# Designing a minibinder for a YHS domain protein

The target is a YHS domain protein from an Anaerolineales bacterium.

Target sequence: MSQLNLANNLAVHGYDVVAYFDNTPKVGDPVLSVEHGGAVYYFANADNKQRFEANPAQFVPAYGGWCAYAMSEGKQFDIDPRSFKIVNGRLHLFYDGVGGRTIDFWNESEVDRIKKAEAVWQNN

Starting binder: QSLPSYVLMEFFFPLMDRFAEVLKHAEGKSIEEIREEMEKEAEKVFKLLQKRIKEMGFSKKARKKMEKKFRRIQKLAIREELEKHVEKLAAAAQ

Every structure and outcome here is a computational prediction, and none has been confirmed by experiment.

## The contact faces of helices 1 and 3

The first mutant changes the binder's Phe13 to Glu and Ile73 to Ala. The predicted verdict is a much poorer binder than the starting design. Phe13, on helix 1, originally rests against the target's Tyr69, Ala70, Lys75 and Phe77, while Ile73, on helix 3, grazes the target's Val98 and Gly99. The mutant has no reliable placement on the target. Putting a charge in a largely nonpolar site is a plausible cause, but the two edits cannot be separated.

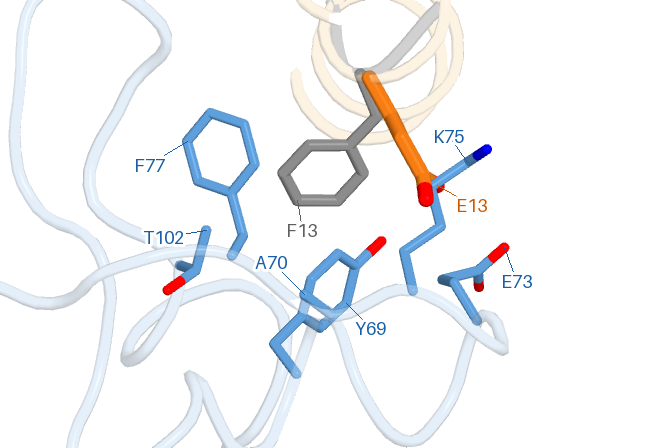
Phe13 to Glu, laid onto the earlier pose near Tyr69, Ala70, Lys75 and Phe77, with the old side chain gray, the new one orange and target residues blue. Only one of the repeated predictions is pictured each time, with dashes for its possible hydrogen bonds; only those that persist from model to model count as bonds in the text.

With Leu76 to Trp, on helix 3, predicted affinity falls below that of the starting design. Both side chains lie against the target's Val98, so the larger ring finds no new partner, and the binder's Met9 loses its contact with target Gly99. The extra bulk may nudge the binder out of position.

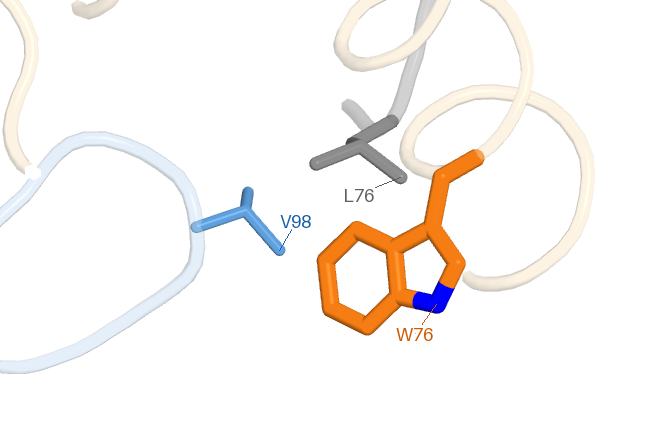
Leu76 to Trp beside the target's Val98.

Combining Phe13 to Val with Leu76 to Gln is expected to hinder binding severely. Valine has far less reach than the ring that spanned target Tyr69 and Phe77, and glutamine brings a polar amide to target Val98. Either could explain why no convincing complex emerges.

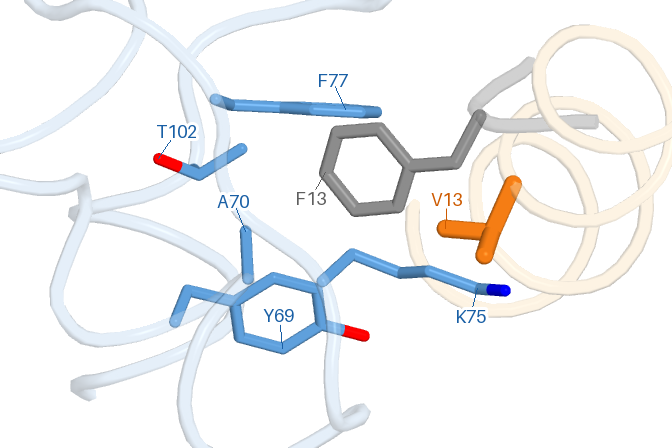
Phe13 to Val near the target's Tyr69, Ala70, Lys75 and Phe77.

Phe12 to Met together with Phe13 to Val probably weakens binding greatly, according to the prediction. Phe12, on helix 1, sits among the target's loop residues Phe77, Tyr95, Val98 and Gly99. With both neighboring rings gone, the binder has no dependable pose. The replacements are still hydrophobic, which suggests that size and shape matter too.

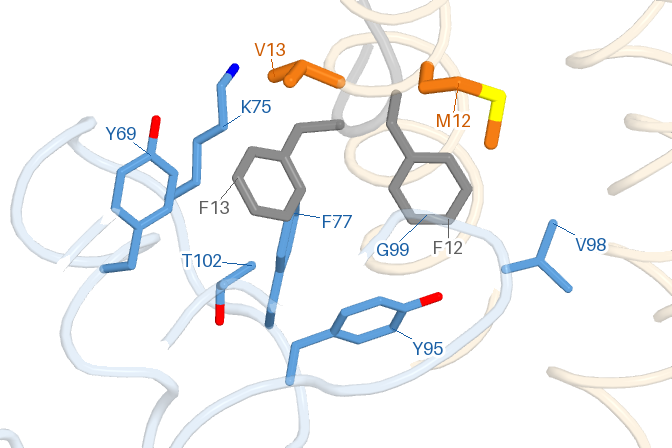
Phe12 to Met and Phe13 to Val, with target residues including Tyr69, Phe77, Tyr95 and Val98.

For Glu80 to Tyr, the computed verdict is a poorer binder. This helix 3 glutamate only brushes the target's Val98, and tyrosine makes no lasting contact at all. So small a change in contacts does not really explain the decline.

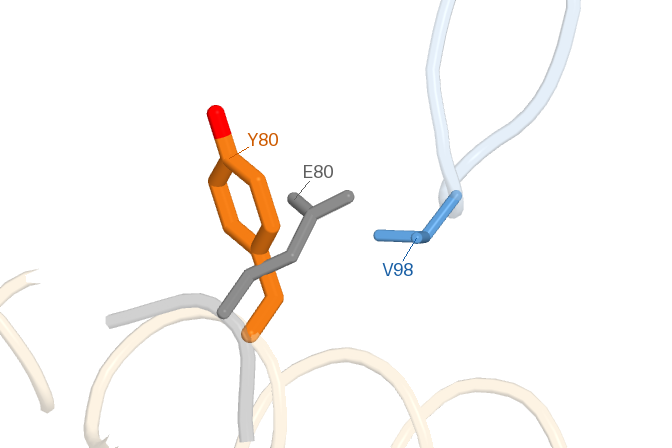
Glu80 to Tyr near the target's Val98.

## Helix 1 and the target's loops

After Phe12 to Ser, predicted affinity drops far below that of the starting design, still the best design so far. The binder can no longer be placed with any certainty. A small, polar serine cannot cover the target's Phe77, Tyr95, Val98 and Gly99 as the ring did, and this lone edit points to Phe12 as an anchor.

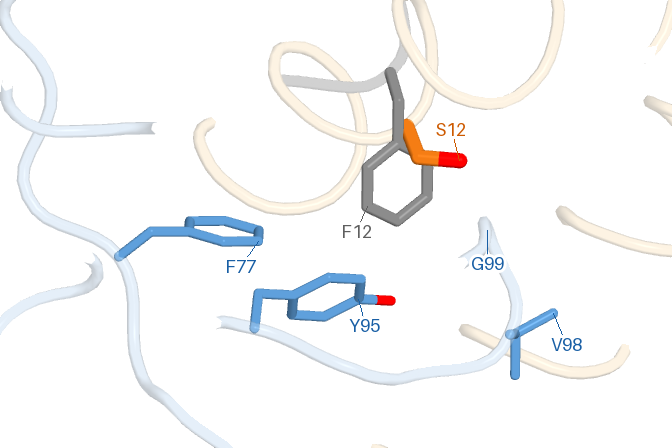
Phe12 to Ser among the target's Phe77, Tyr95, Val98 and Gly99.

Pairing Phe13 to Ile with Val86 to Ala is predicted to help binding. Isoleucine keeps the nonpolar contacts with target Ala70, Lys75 and Phe77 but gives up Tyr69. Binder position 86, on helix 3, has no persistent target contact either way. The binder's Met9 also leaves target Gly99, and its Asp17 loses a salt bridge to target Lys75. These losses do not account for a gain, and neither edit can take the credit alone. Both carry forward in the new best design so far.

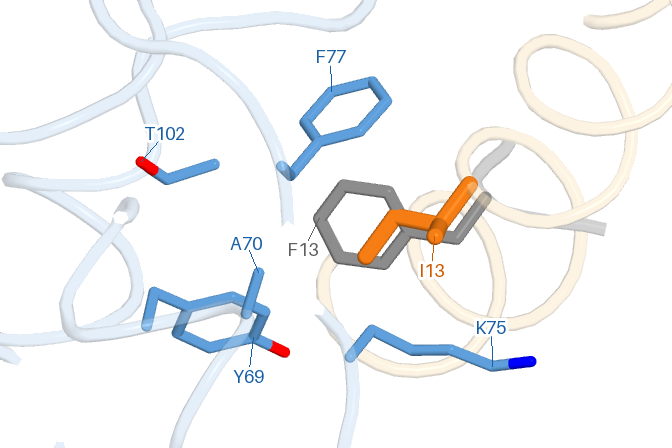
Phe13 to Ile near the target's Tyr69, Ala70, Lys75 and Phe77.

Leu8 to Phe probably impairs modelled binding relative to that design. On helix 1, leucine just reaches the target's Gly99, whereas phenylalanine presses against it. Meanwhile, the binder's Ser5 loses a hydrogen bond to target Glu108. Glycine offers only backbone to lean on, so a bulky ring may cost more in fit than it adds in contact.

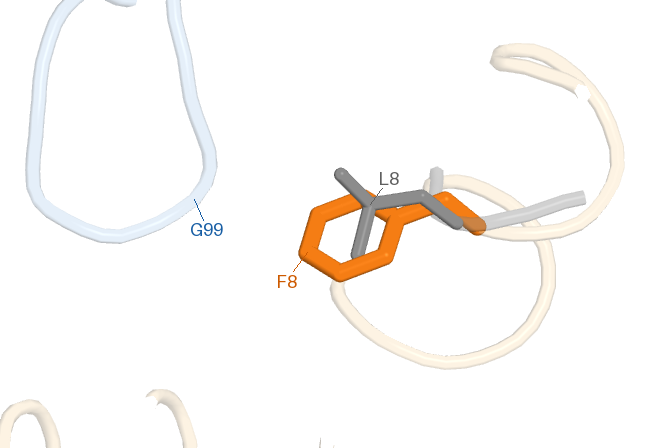
Leu8 to Phe beside the target's Gly99.

Next come Met9 to Gln and Phe12 to Met, and the predicted verdict is a far weaker binder. Met9, on helix 1, had been lying against the target's Tyr69, Thr102 and Phe105, of which glutamine keeps only Phe105. Met12 holds on to target Val98 but lets go of Phe77, Tyr95 and Gly99. The binder adopts a different pose, perhaps because both hydrophobic footholds have been altered at once.

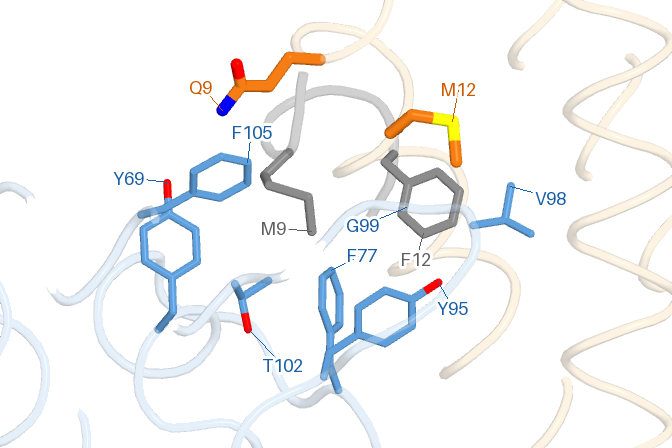
Met9 to Gln and Phe12 to Met, with target residues including Tyr69, Phe77, Val98 and Phe105.

With Ile13 to Val, computed affinity sinks well below that of the best design so far. Isoleucine touched the target's Ala70, Lys75 and Phe77, but with valine the pose becomes uncertain. Valine is only a methylene group smaller, so this position seems to need a minimum reach. That could also have contributed to the earlier results for mutants containing Val13.

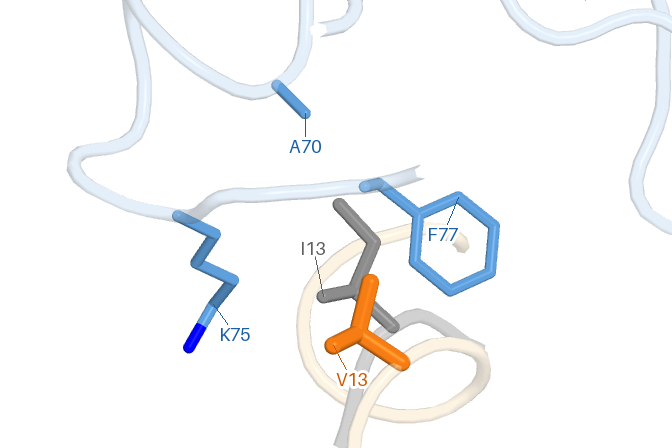
Ile13 to Val near the target's Ala70, Lys75 and Phe77.

For this binder, Phe12 to His is expected to hinder binding badly. The contacts with target Phe77, Tyr95, Val98 and Gly99 give way to an ill-defined complex. Histidine is aromatic, but smaller and much more polar than phenylalanine. Taken with the serine and methionine mutants, this suggests the site prefers a ring that is both large and nonpolar.

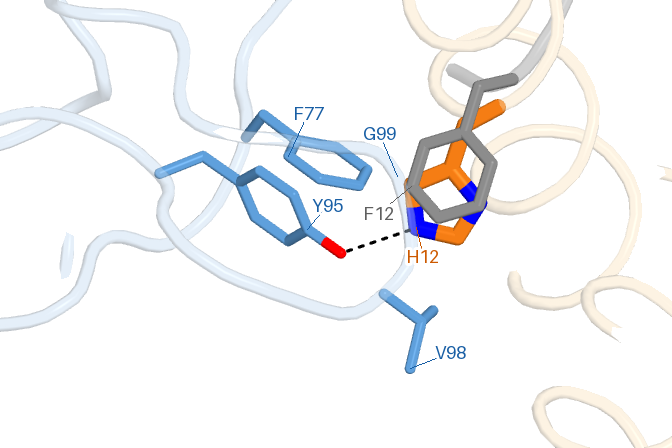
Phe12 to His among the target's Phe77, Tyr95, Val98 and Gly99.

## The middle and margins of the interface

Asp17 to Glu probably improves binding, going by the prediction. At this stage neither side chain holds a steady contact with the target, so a restored salt bridge to its Lys75 is not the explanation. Glutamate generally suits a helix better than aspartate and might steady helix 1, though the contacts leave the cause open. Glu17 joins the best design so far.

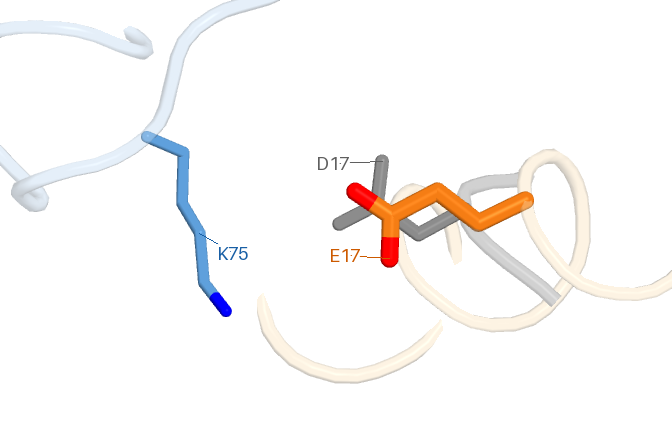
Asp17 to Glu near the target's Lys75.

For Ile13 to Phe, the computed verdict is an improved binder. Isoleucine met the target's Ala70, Lys75 and Phe77, while the restored ring meets Phe77 and Tyr95, a different setting from the one it had at the start. Packing among aromatic side chains may be what it adds. With Ala86 and Glu17 present, the prediction prefers phenylalanine to isoleucine, and Phe13 is carried forward.

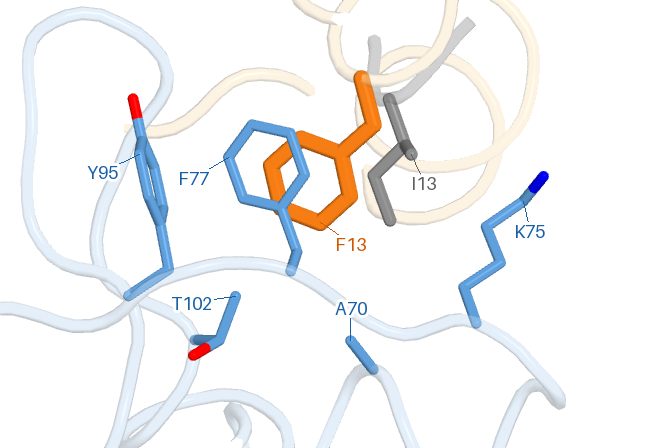
Ile13 to Phe with the target's Ala70, Lys75, Phe77 and Tyr95.

With Pro14 to Arg, predicted affinity roughly matches that of the best design so far. Neither residue engages the target consistently. Removing a proline might be expected to help helix 1, but no benefit appears, and Pro14 stays.

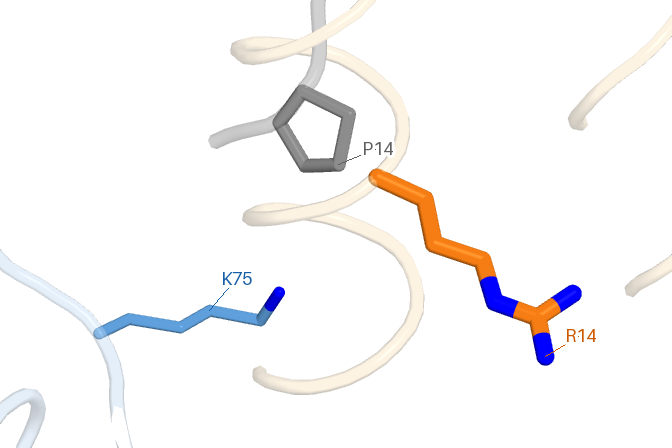
Pro14 to Arg near the target's Lys75.

Leu48 to Ile is essentially neutral for modelled binding. This helix 2 position is away from the target before and after, and swapping similar hydrophobic side chains there probably disturbs little. Leu48 is retained.

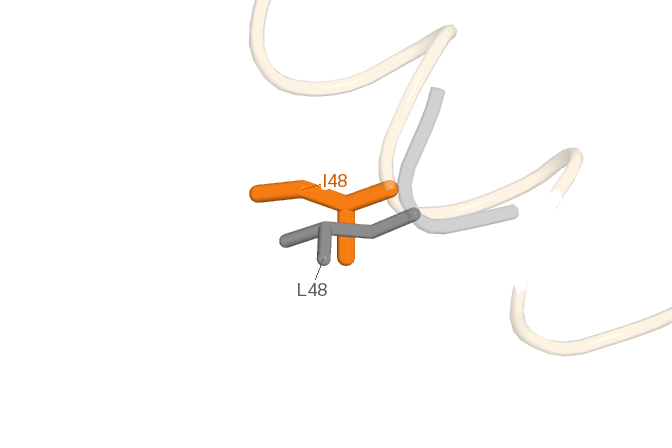
Leu48 to Ile, with no target residue close enough to be drawn.

Leu8 to Glu probably does heavy damage to predicted binding. In the best design so far, leucine now sits firmly against the target's Gly99, but glutamate only skims it. A carboxylate is costly to strip of water and likely a poor substitute for a nonpolar side chain against this loop.

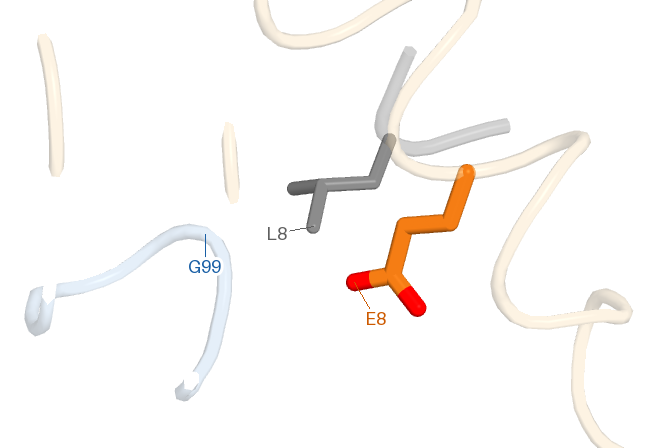
Leu8 to Glu near the target's Gly99, with the old binder laid onto the new pose.

## What this target wants

The best design overall differs from the start by just Asp17 to Glu and Val86 to Ala. It is predicted to bind far better, with a confidently modelled interface, although neither changed residue contacts the target steadily.

Final binder: QSLPSYVLMEFFFPLMERFAEVLKHAEGKSIEEIREEMEKEAEKVFKLLQKRIKEMGFSKKARKKMEKKFRRIQKLAIREELEKHAEKLAAAAQ

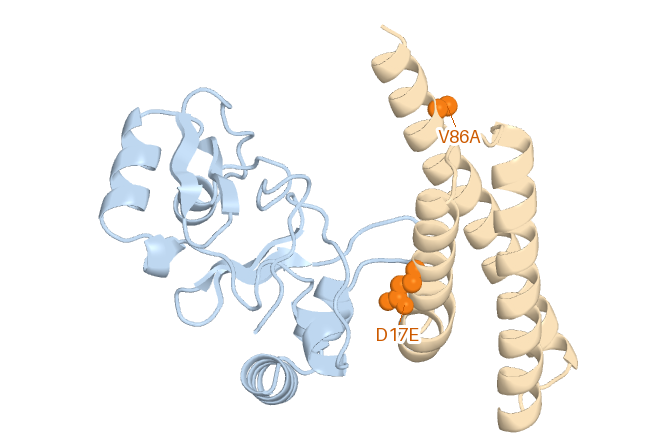
The final complex, with the target pale blue, the binder pale orange and side chains that differ from the start as orange spheres.

The predictions favor a hydrophobic face on helix 1, centered on two large, nonpolar rings. In the final model, the binder's Phe12 covers target Val98 and Gly99, and its Phe13 meets target Phe77 and Tyr95. Isoleucine is workable at position 13, but phenylalanine does better in the direct comparison. Leucine is preferred at binder position 8, against target Gly99, and does better than tryptophan at position 76, against target Val98.

Supporting contacts come from the binder's Met9 on target Tyr69, Glu73 and Lys75, its Met16 on Phe77, and its Ile73 on Val98. Near the binder's N-terminus, Ser2, Leu3 and Ser5 hydrogen bond to the target's Arg101 backbone, Gly99 backbone and Tyr69, respectively. None of these binder residues was edited alone, so their requirements are less certain.

The predictions disfavor small or polar side chains at binder position 12, valine at 13, a negative charge at 8, and bulky aromatic replacements at 8, 76 and 80. They favor keeping the nonpolar contacts snug and exploring modest edits outside them, such as glutamate at 17.